Minibinder design against an Actinomycetes nucleoside 2-deoxyribosyltransferase

The target is a nucleoside 2-deoxyribosyltransferase from Actinomycetes, or possibly one domain of it. Its site is mostly helical, with nonpolar side chains and small alanine and glycine residues bordered by polar and basic groups.

Target sequence: MVTLTICGSARHRAAIHQTGRLLGDAGFVVLTPPLHRIDELTAGQPAEAKELAWKGATFAHLNRIVKADVVFIVNPDGYLGSSTTLELGYAVALGKLVGAMMPDANELARGVLFDLVLHCKEVDLAVAELTNRLSPMAGKWPRT

Starting binder, 75 residues: SDSFEDQFLDQLLDGLSEDDKKFVKRFLRKDAKDINKKSAKKFKKVIKGLSEEKQLVLKAMYPDNFDAVKKLLAQ

Co-folded model of the target and the binder:
């Protein structure tokens, strides 16, 4: 069973959720980031509680990257943001295979770290392409 | 060896028994699709012993598992 951890900016929340659903339907184990739910959950809380929640959520998603066979970046417009950049660096340090929907639009130093770039701006096409590319690599799919 | 997430959880869950800490960690690390109603009931009972702030932090860390609990126990 191939485990994919999705990373991406909260600006792409809808695309991230759709990607997670479609990859799950395709038979992957999919781990998704909490996105803006931290802001909603911590609304009206003192700063210390917000910081603790963000620290916990950050460590939890870094641990999802530890569990991943593949880290997949949902960047249909080439945008990553600071949190996704941090997660990319962590994935690379752990030797994870890093895929992305598109090249990085803003910084070559990030884009050169993608092992697989799909060049697909639409989630359904990206999921189909990713599924096709990962079939030979899935331990469940290869019978040996 | 202990991840940053595991060490953070150990501190967050301070005050629970060692058995309850182990249960909560295993529960939160499950795929949310694999959670059953019996374990969801136990999870909700165990975390009620934590402050509301600590429960909020756990929810921020593992929102899908909390969503699954809410869905299973609403039936």
């Amino acid at each position: 069973m191939v485990t994919l951890t999705i990373c991406g900016s909260a600006r792409h929340r809808a695309a991230i959720h759709q990607t997670g659903r479609l990859l799950g339907d395709a038979g992957f184990v999919v781990l998704t980031p909490p996105l803006h739910r931290i802001d909603e959950l911590t609304a009206g809380q003192p700063a210390e509680a917000k910081e603790l929640a963000w620290k916990g959520a950050t460590f939890a998603h870094l641990n999802r990257i530890v569990k991943a066979d593949v880290v997949f970046i949902v960047n249909p417009d080439g945008y990553l943001g600071s949190s996704t950049t941090l997660e990319l660096g962590y994935a690379v340090a752990l030797g994870k295979l890093v895929g992305a929907m598109m090249p990085d639009a803003n910084e070559l130093a990030r884009g050169v770290l993608f092992d697989l770039v799909l060049h697909c701006k639409e989630v359904d096409l990206a999921v189909a392409e990713l599924t096709n590319r990962l079939s030979p690599m899935a331990g469940k799919w290869p019978r040996t | 060896s202990d991840s940053f997430e595991d060490q953070f959880l150990d501190q967050l869950l301070d005050g629970l028994s060692e058995d309850d800490k182990k249960f909560v960690k295993r529960f939160l690390r499950k795929d949310a699709k694999d959670i059953n109603k019996k374990s969801a009931k136990k999870f909700k009972k165990v975390i009620k012993g934590l402050s509301e702030e600590k429960q909020l932090v756990l929810k921020a860390m593992y929102p899908d598992n909390f969503d699954a609990v809410k869905k299973l126990l609403a039936q």

All structures and outcomes here are computed predictions, and none has been checked by experiment. Each trial makes two swaps in the template, meaning the best design so far, and is compared with it.

Trial 1. The swaps are p.Phe8Trp and p.Glu53Tyr. Phe8, in binder helix 1, lies against target Leu52, Lys55, Gly56 and Phe59, while Glu53, in helix 4, meets target Ala49. The binder is predicted to lose much affinity relative to the template. Trp8 hydrogen-bonds to the backbone of target Leu52 but leaves Lys55 and Phe59, and Tyr53 adds target Gln45. The pose shifts, and binder Glu5 loses its contacts. The larger rings may not fit the original arrangement.

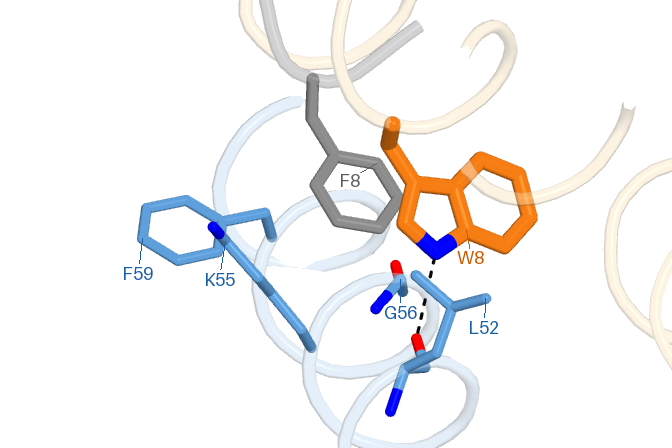
The p.Phe8Trp swap beside target Leu52, Lys55, Gly56 and Phe59, with the old side chain gray, the new one orange and target residues blue. These views use one predicted model apiece and draw its polar contacts as dashes; the text goes by what most predictions agree on, which may be fewer bonds.

Trial 2. In p.Glu5Arg and p.Ala60Leu, the outgoing Glu5 of helix 1 touches target Phe59 and Asn63, and binder Ala60 of helix 4 touches target Ala53. What the pair produces is much weaker predicted binding. No reliable bound arrangement emerges. Leucine may crowd a close alanine-to-alanine contact, or arginine may suit this basic region poorly.

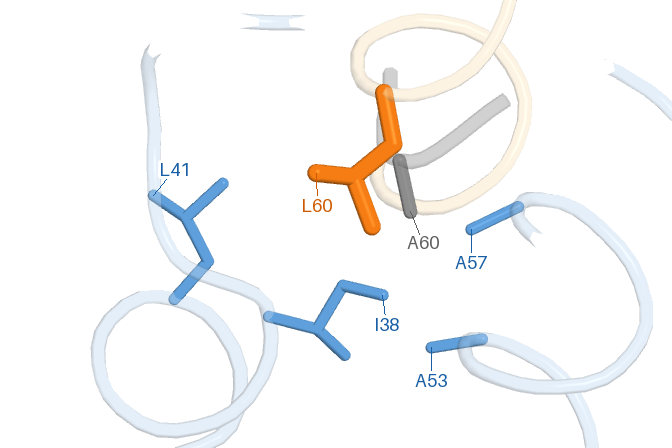
The p.Ala60Leu swap with target Ile38, Leu41, Ala53 and Ala57.

Trial 3. The swaps p.Phe4Met and p.Tyr62Phe replace a helix 1 ring resting on target Phe59 and a loop tyrosine resting on target Ala60. At first pass, the pair seems binding-neutral in the model. Met4 keeps the contact, while Phe62 only grazes target Arg64. Binder Glu5 gains target Ala60 and a hydrogen bond to Asn63, but binder Pro63 and Asp67 lose target Arg37. These gains and losses may cancel.

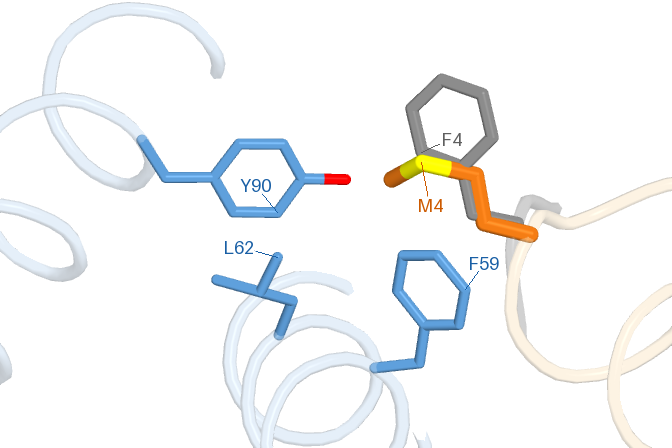
The p.Phe4Met swap with target Phe59, Leu62 and Tyr90.

Trial 4. Both p.Glu53Lys and p.Leu56Ile fall in helix 4, where Glu53 touches target Ala49 and Leu56 touches target Leu41 and Gln45. The resulting binder is likely on par with the template in predicted affinity. Ile56 preserves both contacts, and Lys53 adds target Leu52 and a salt bridge to target Glu48. The bridge brings no evident net gain, perhaps because water competes for the charges.

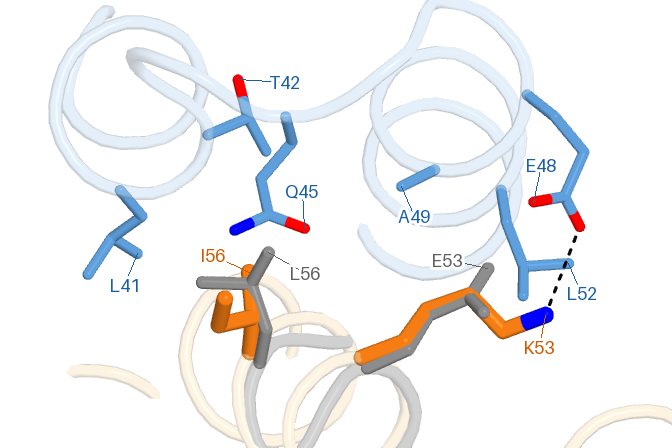
The p.Leu56Ile and p.Glu53Lys swaps with target Leu41, Gln45, Glu48, Ala49 and Leu52.

Trial 5. Here p.Glu5Met removes the glutamate beside target Phe59 and Asn63, and p.Val57Leu enlarges a helix 4 residue seated on target Leu52 and Ala53. The model suggests these may render the binder far less potent at binding the target. Its placement becomes uncertain. Either losing the carboxylate or adding bulk at a snug position could be responsible.

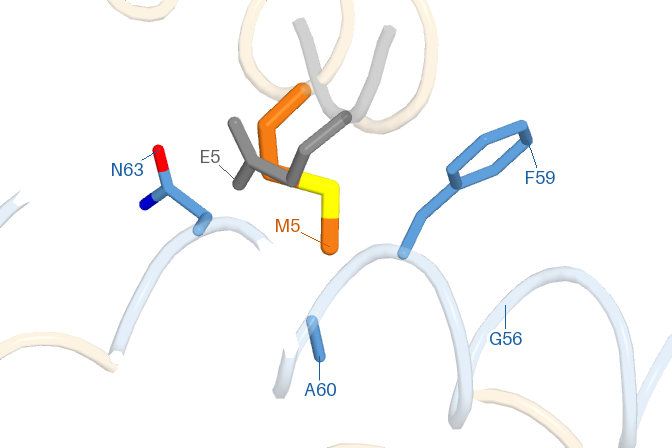
The p.Glu5Met swap with target Gly56, Phe59, Ala60 and Asn63.

Trial 6. The swaps are p.Val57Phe and p.Lys59Arg, in helix 4. Val57 contacts target Leu52 and Ala53, and Lys59 contacts target Leu41. Afterward, the binder is expected to show a large loss in affinity. Arg59 keeps its partner, but Phe57 reaches target Leu52, Lys55, Gly56 and Phe59, the patch used by binder Phe8. The pose shifts, Phe8 loses target Gly56, and binder Met61 loses its backbone hydrogen bond to target Arg64. The two rings plausibly compete for space.

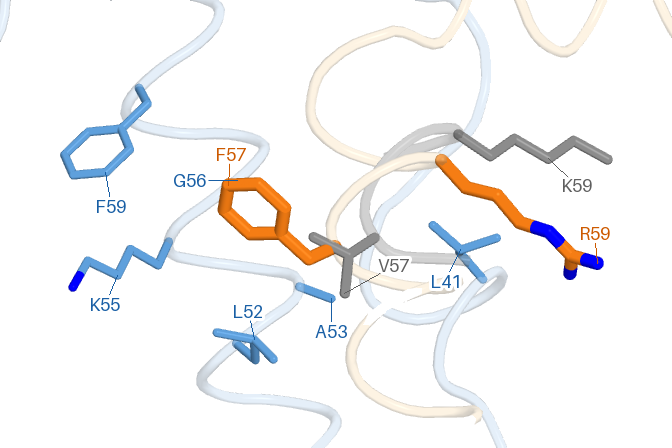
The p.Val57Phe and p.Lys59Arg swaps with target Leu41, Leu52, Ala53, Lys55, Gly56 and Phe59.

Trial 7. This trial pairs p.Glu5His with p.Glu53Tyr, replacing the glutamates at target Phe59 and Asn63 and at target Ala49, respectively. The computed result is weaker binding. Yet His5 adds target Ala60, and Tyr53 adds target Leu52 and a hydrogen bond to the Ala49 backbone; only binder Tyr62 loses a contact. These contacts do not explain the decline, though removing two negative charges may matter.

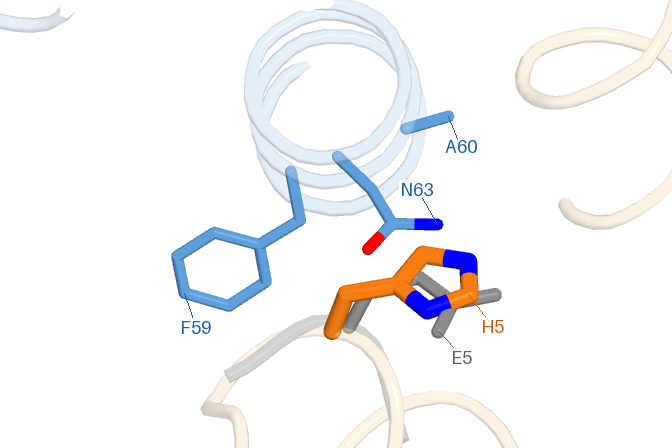
The p.Glu5His swap with target Phe59, Ala60 and Asn63.

Trial 8. With p.Phe8Ser and p.Asp67Gln, the binder exchanges the ring covering target Leu52, Lys55, Gly56 and Phe59, and the helix 5 aspartate that forms a salt bridge with target Arg37. The pair seems to hurt predicted binding badly. The model finds no dependable complex. Serine is too small to cover that patch and glutamine has no charge, so both may contribute.

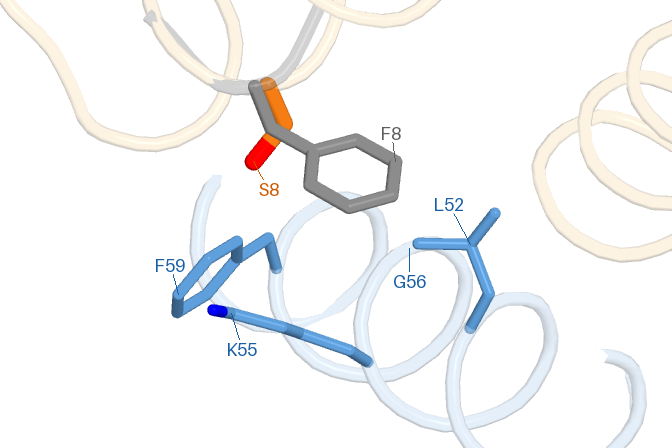
The p.Phe8Ser swap, laid onto the earlier design's pose, with target Leu52, Lys55, Gly56 and Phe59.

Trial 9. The swaps are p.Phe8Met, on that same patch, and p.Asp64Gln, at a helix 5 residue that only brushes target Thr32 and Arg37. This is likely a far poorer binder than the template, by prediction. Gln64 hydrogen-bonds to target Thr32, but Met8 misses target Phe59, which binder Glu5 also loses. All three replacements of Phe8 accompany large losses, suggesting that its size and shape matter, although none is tested alone.

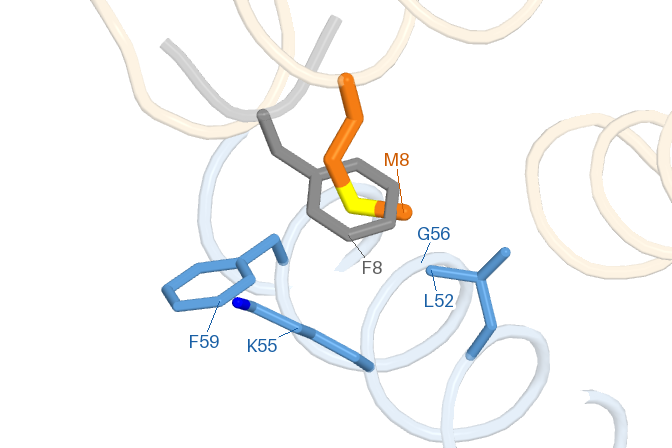
The p.Phe8Met swap with target Leu52, Lys55, Gly56 and Phe59.

Trial 10. Two loop residues change in p.Asp31Gln and p.Tyr62His. Asp31 lies at the edge of contact with target Val29, and Tyr62 rests on target Ala60. These swaps may render the binder more potent at binding the target, the model indicates, and both enter the template. Gln31 lightly touches target Val29, Val30 and Leu31, and His62 skims target Ala60 and Arg64. Binder Glu5 gains target Ala60 and a hydrogen bond to Asn63, as in trial 3, but here the Arg37 salt bridge survives. That combination may help, though the hydrogen bond also appears in poorer variants.

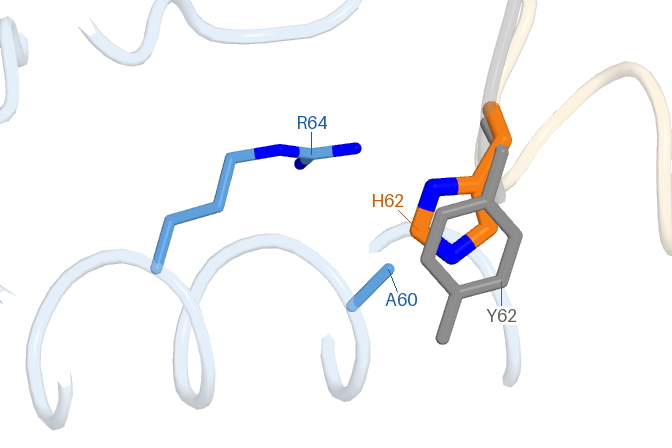
The p.Tyr62His swap with target Ala60 and Arg64.

Trial 11. The swaps are p.Phe4Arg and p.Lys59Ala. Binder Phe4 now touches target Phe59 and Tyr90, and binder Lys59 touches target Leu41. After these swaps, the binder shows a predicted gain in affinity, and both are carried forward. Arg4 keeps only target Phe59, and Ala59 still meets target Leu41. No added contact accounts for the gain. Alanine may stabilize helix 4, or arginine may suit a partly exposed position.

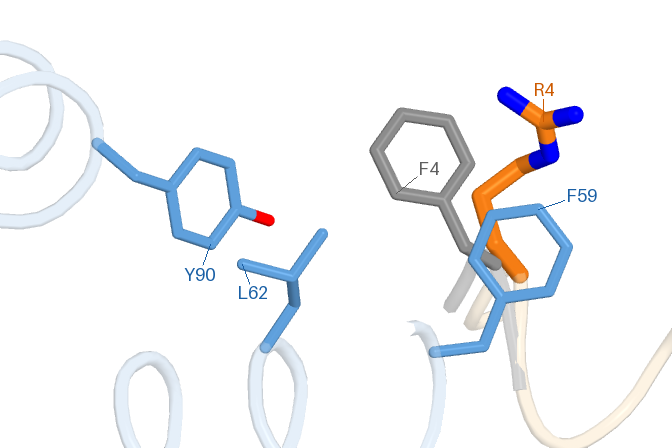
The p.Phe4Arg swap with target Phe59, Leu62 and Tyr90.

Trial 12. In p.Arg29Ala and p.Lys44Ala, Arg29 of helix 2 scarcely reaches target Lys67, and Lys44 of helix 3 has no consistent target partner. What the pair produces is essentially unaltered predicted binding, so the template stays. Ala29 remains marginal and Ala44 makes no lasting contact. Both positions probably lie too far out to matter much.

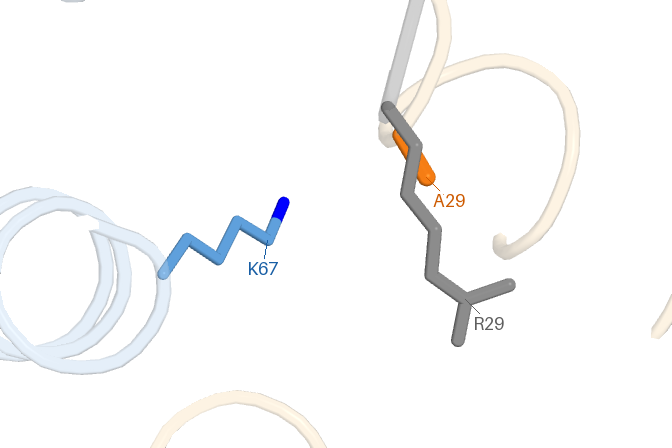
The p.Arg29Ala swap with target Lys67.

Trial 13. The swaps are p.Glu5Leu and p.Pro63Ile. Glu5 touches target Phe59 and Ala60 and hydrogen-bonds to Asn63, while Pro63 of helix 5 rests on target Arg37. On a quick reading, the pair seems to hurt modelled binding greatly. Leu5 loses target Ala60 and the hydrogen bond. Ile63 adds target Ile38, but the backbone bond from binder Met61 to target Arg64 disappears. Leucine cannot replace a polar partner, and proline may be needed to shape the nearby backbone.

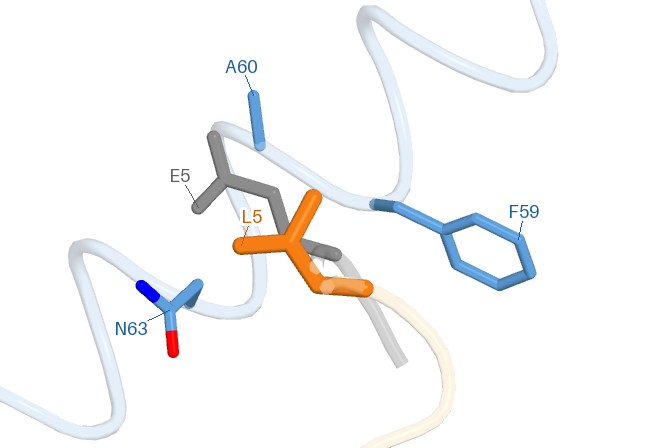
The p.Glu5Leu swap with target Phe59, Ala60 and Asn63.

Trial 14. Here p.Arg4Trp replaces the arginine on target Phe59, and p.Asp67Glu lengthens the acid paired with target Arg37. The variant is predicted to be a much poorer binder than the template. It takes a different pose, with Trp4 on target Pro46, Glu48, Ala49 and Leu52, and Glu67 without a stable partner. Tryptophan may favor another patch, or the longer acid may fit poorly.

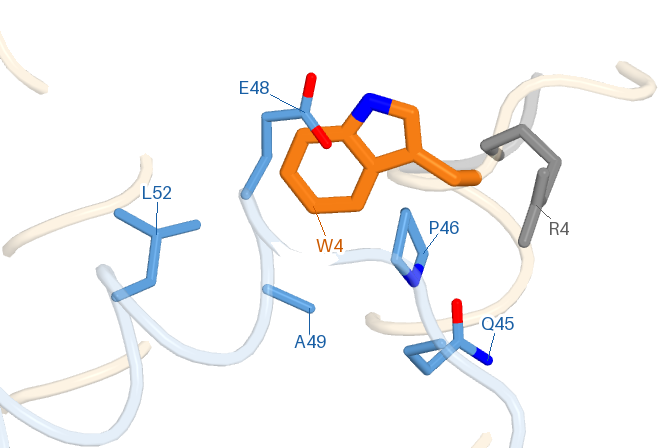
The p.Arg4Trp swap, with the old binder laid onto the new pose, beside target Gln45, Pro46, Glu48, Ala49 and Leu52.

Trial 15. This trial combines p.Arg29Ala, at the fringe near target Lys67, with p.Leu56Val, whose leucine touches target Leu41, Thr42 and Gln45. The pair may leave the binder about equally potent in predicted binding, and the template is kept. Ala29 again makes little contact, and Val56 gives up only target Leu41. Together with trial 4, this suggests that binder position 56 accepts several aliphatic shapes.

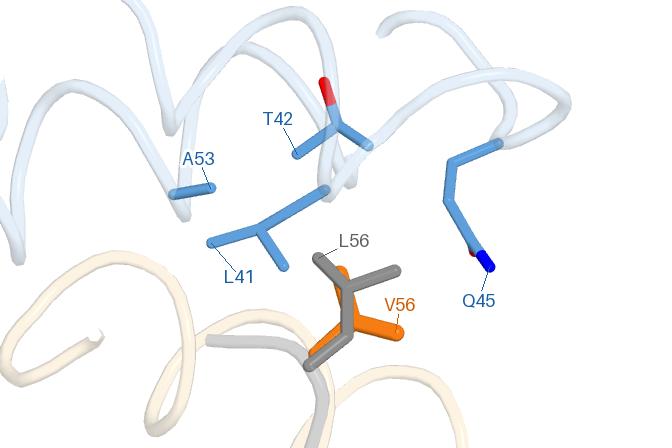
The p.Leu56Val swap with target Leu41, Thr42, Gln45 and Ala53.

Trial 16. The swaps are p.Arg4Phe, at the contact with target Phe59, and p.Val57Trp, at the contact with target Leu52 and Ala53. After them, the binder is expected to lose much affinity relative to the template. No trustworthy pose is obtained. Earlier templates accommodate Phe4, so Trp57 is the likelier cause, consistent with the losses that accompany leucine and phenylalanine there.

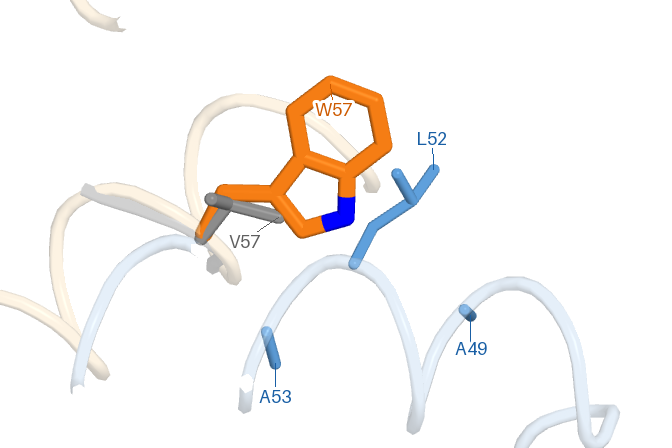
The p.Val57Trp swap with target Ala49, Leu52 and Ala53.

The best design is the template from trial 11, carrying p.Phe4Arg, p.Asp31Gln, p.Lys59Ala and p.Tyr62His. It is predicted to bind far better than the starting design, and its interface is modelled with confidence.

Final binder: SDSREDQFLDQLLDGLSEDDKKFVKRFLRKQAKDINKKSAKKFKKVIKGLSEEKQLVLAAMHPDNFDAVKKLLAQ

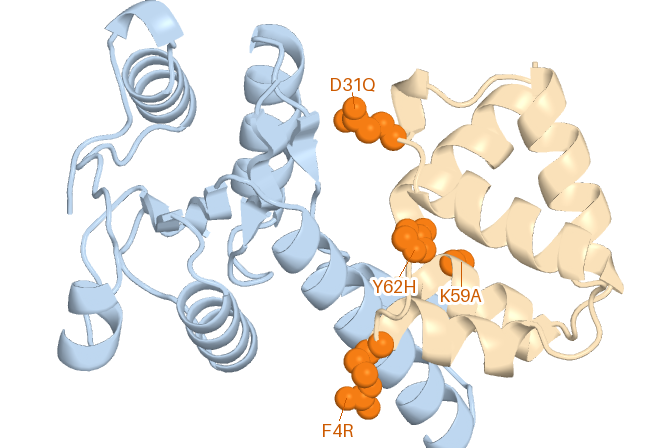
The whole final complex, with the target pale blue, the binder pale orange and side chains that differ from the start shown as orange spheres.

Because the swaps come in pairs, preferences at single positions remain inferences. The predictions favor a core of binder Phe8 across target Leu52, Lys55, Gly56 and Phe59, compact Val57 and Ala60 near target Ala53, and Met61 against target Gly56 and Ala60, its backbone bonded to Arg64. Around this core they favor binder Glu5 at target Asn63, binder Asp64 at target Thr32, and binder Pro63 and Asp67 at target Arg37.

The preferred binder also has Gln31 with His62, and Arg4 with Ala59. Binder position 56 tolerates leucine, isoleucine or valine, position 53 accepts lysine, and positions 29 and 44 accept alanine. The predictions weigh against replacing binder Phe8 or Glu5, enlarging Val57, and adding bulky rings merely to make more contact.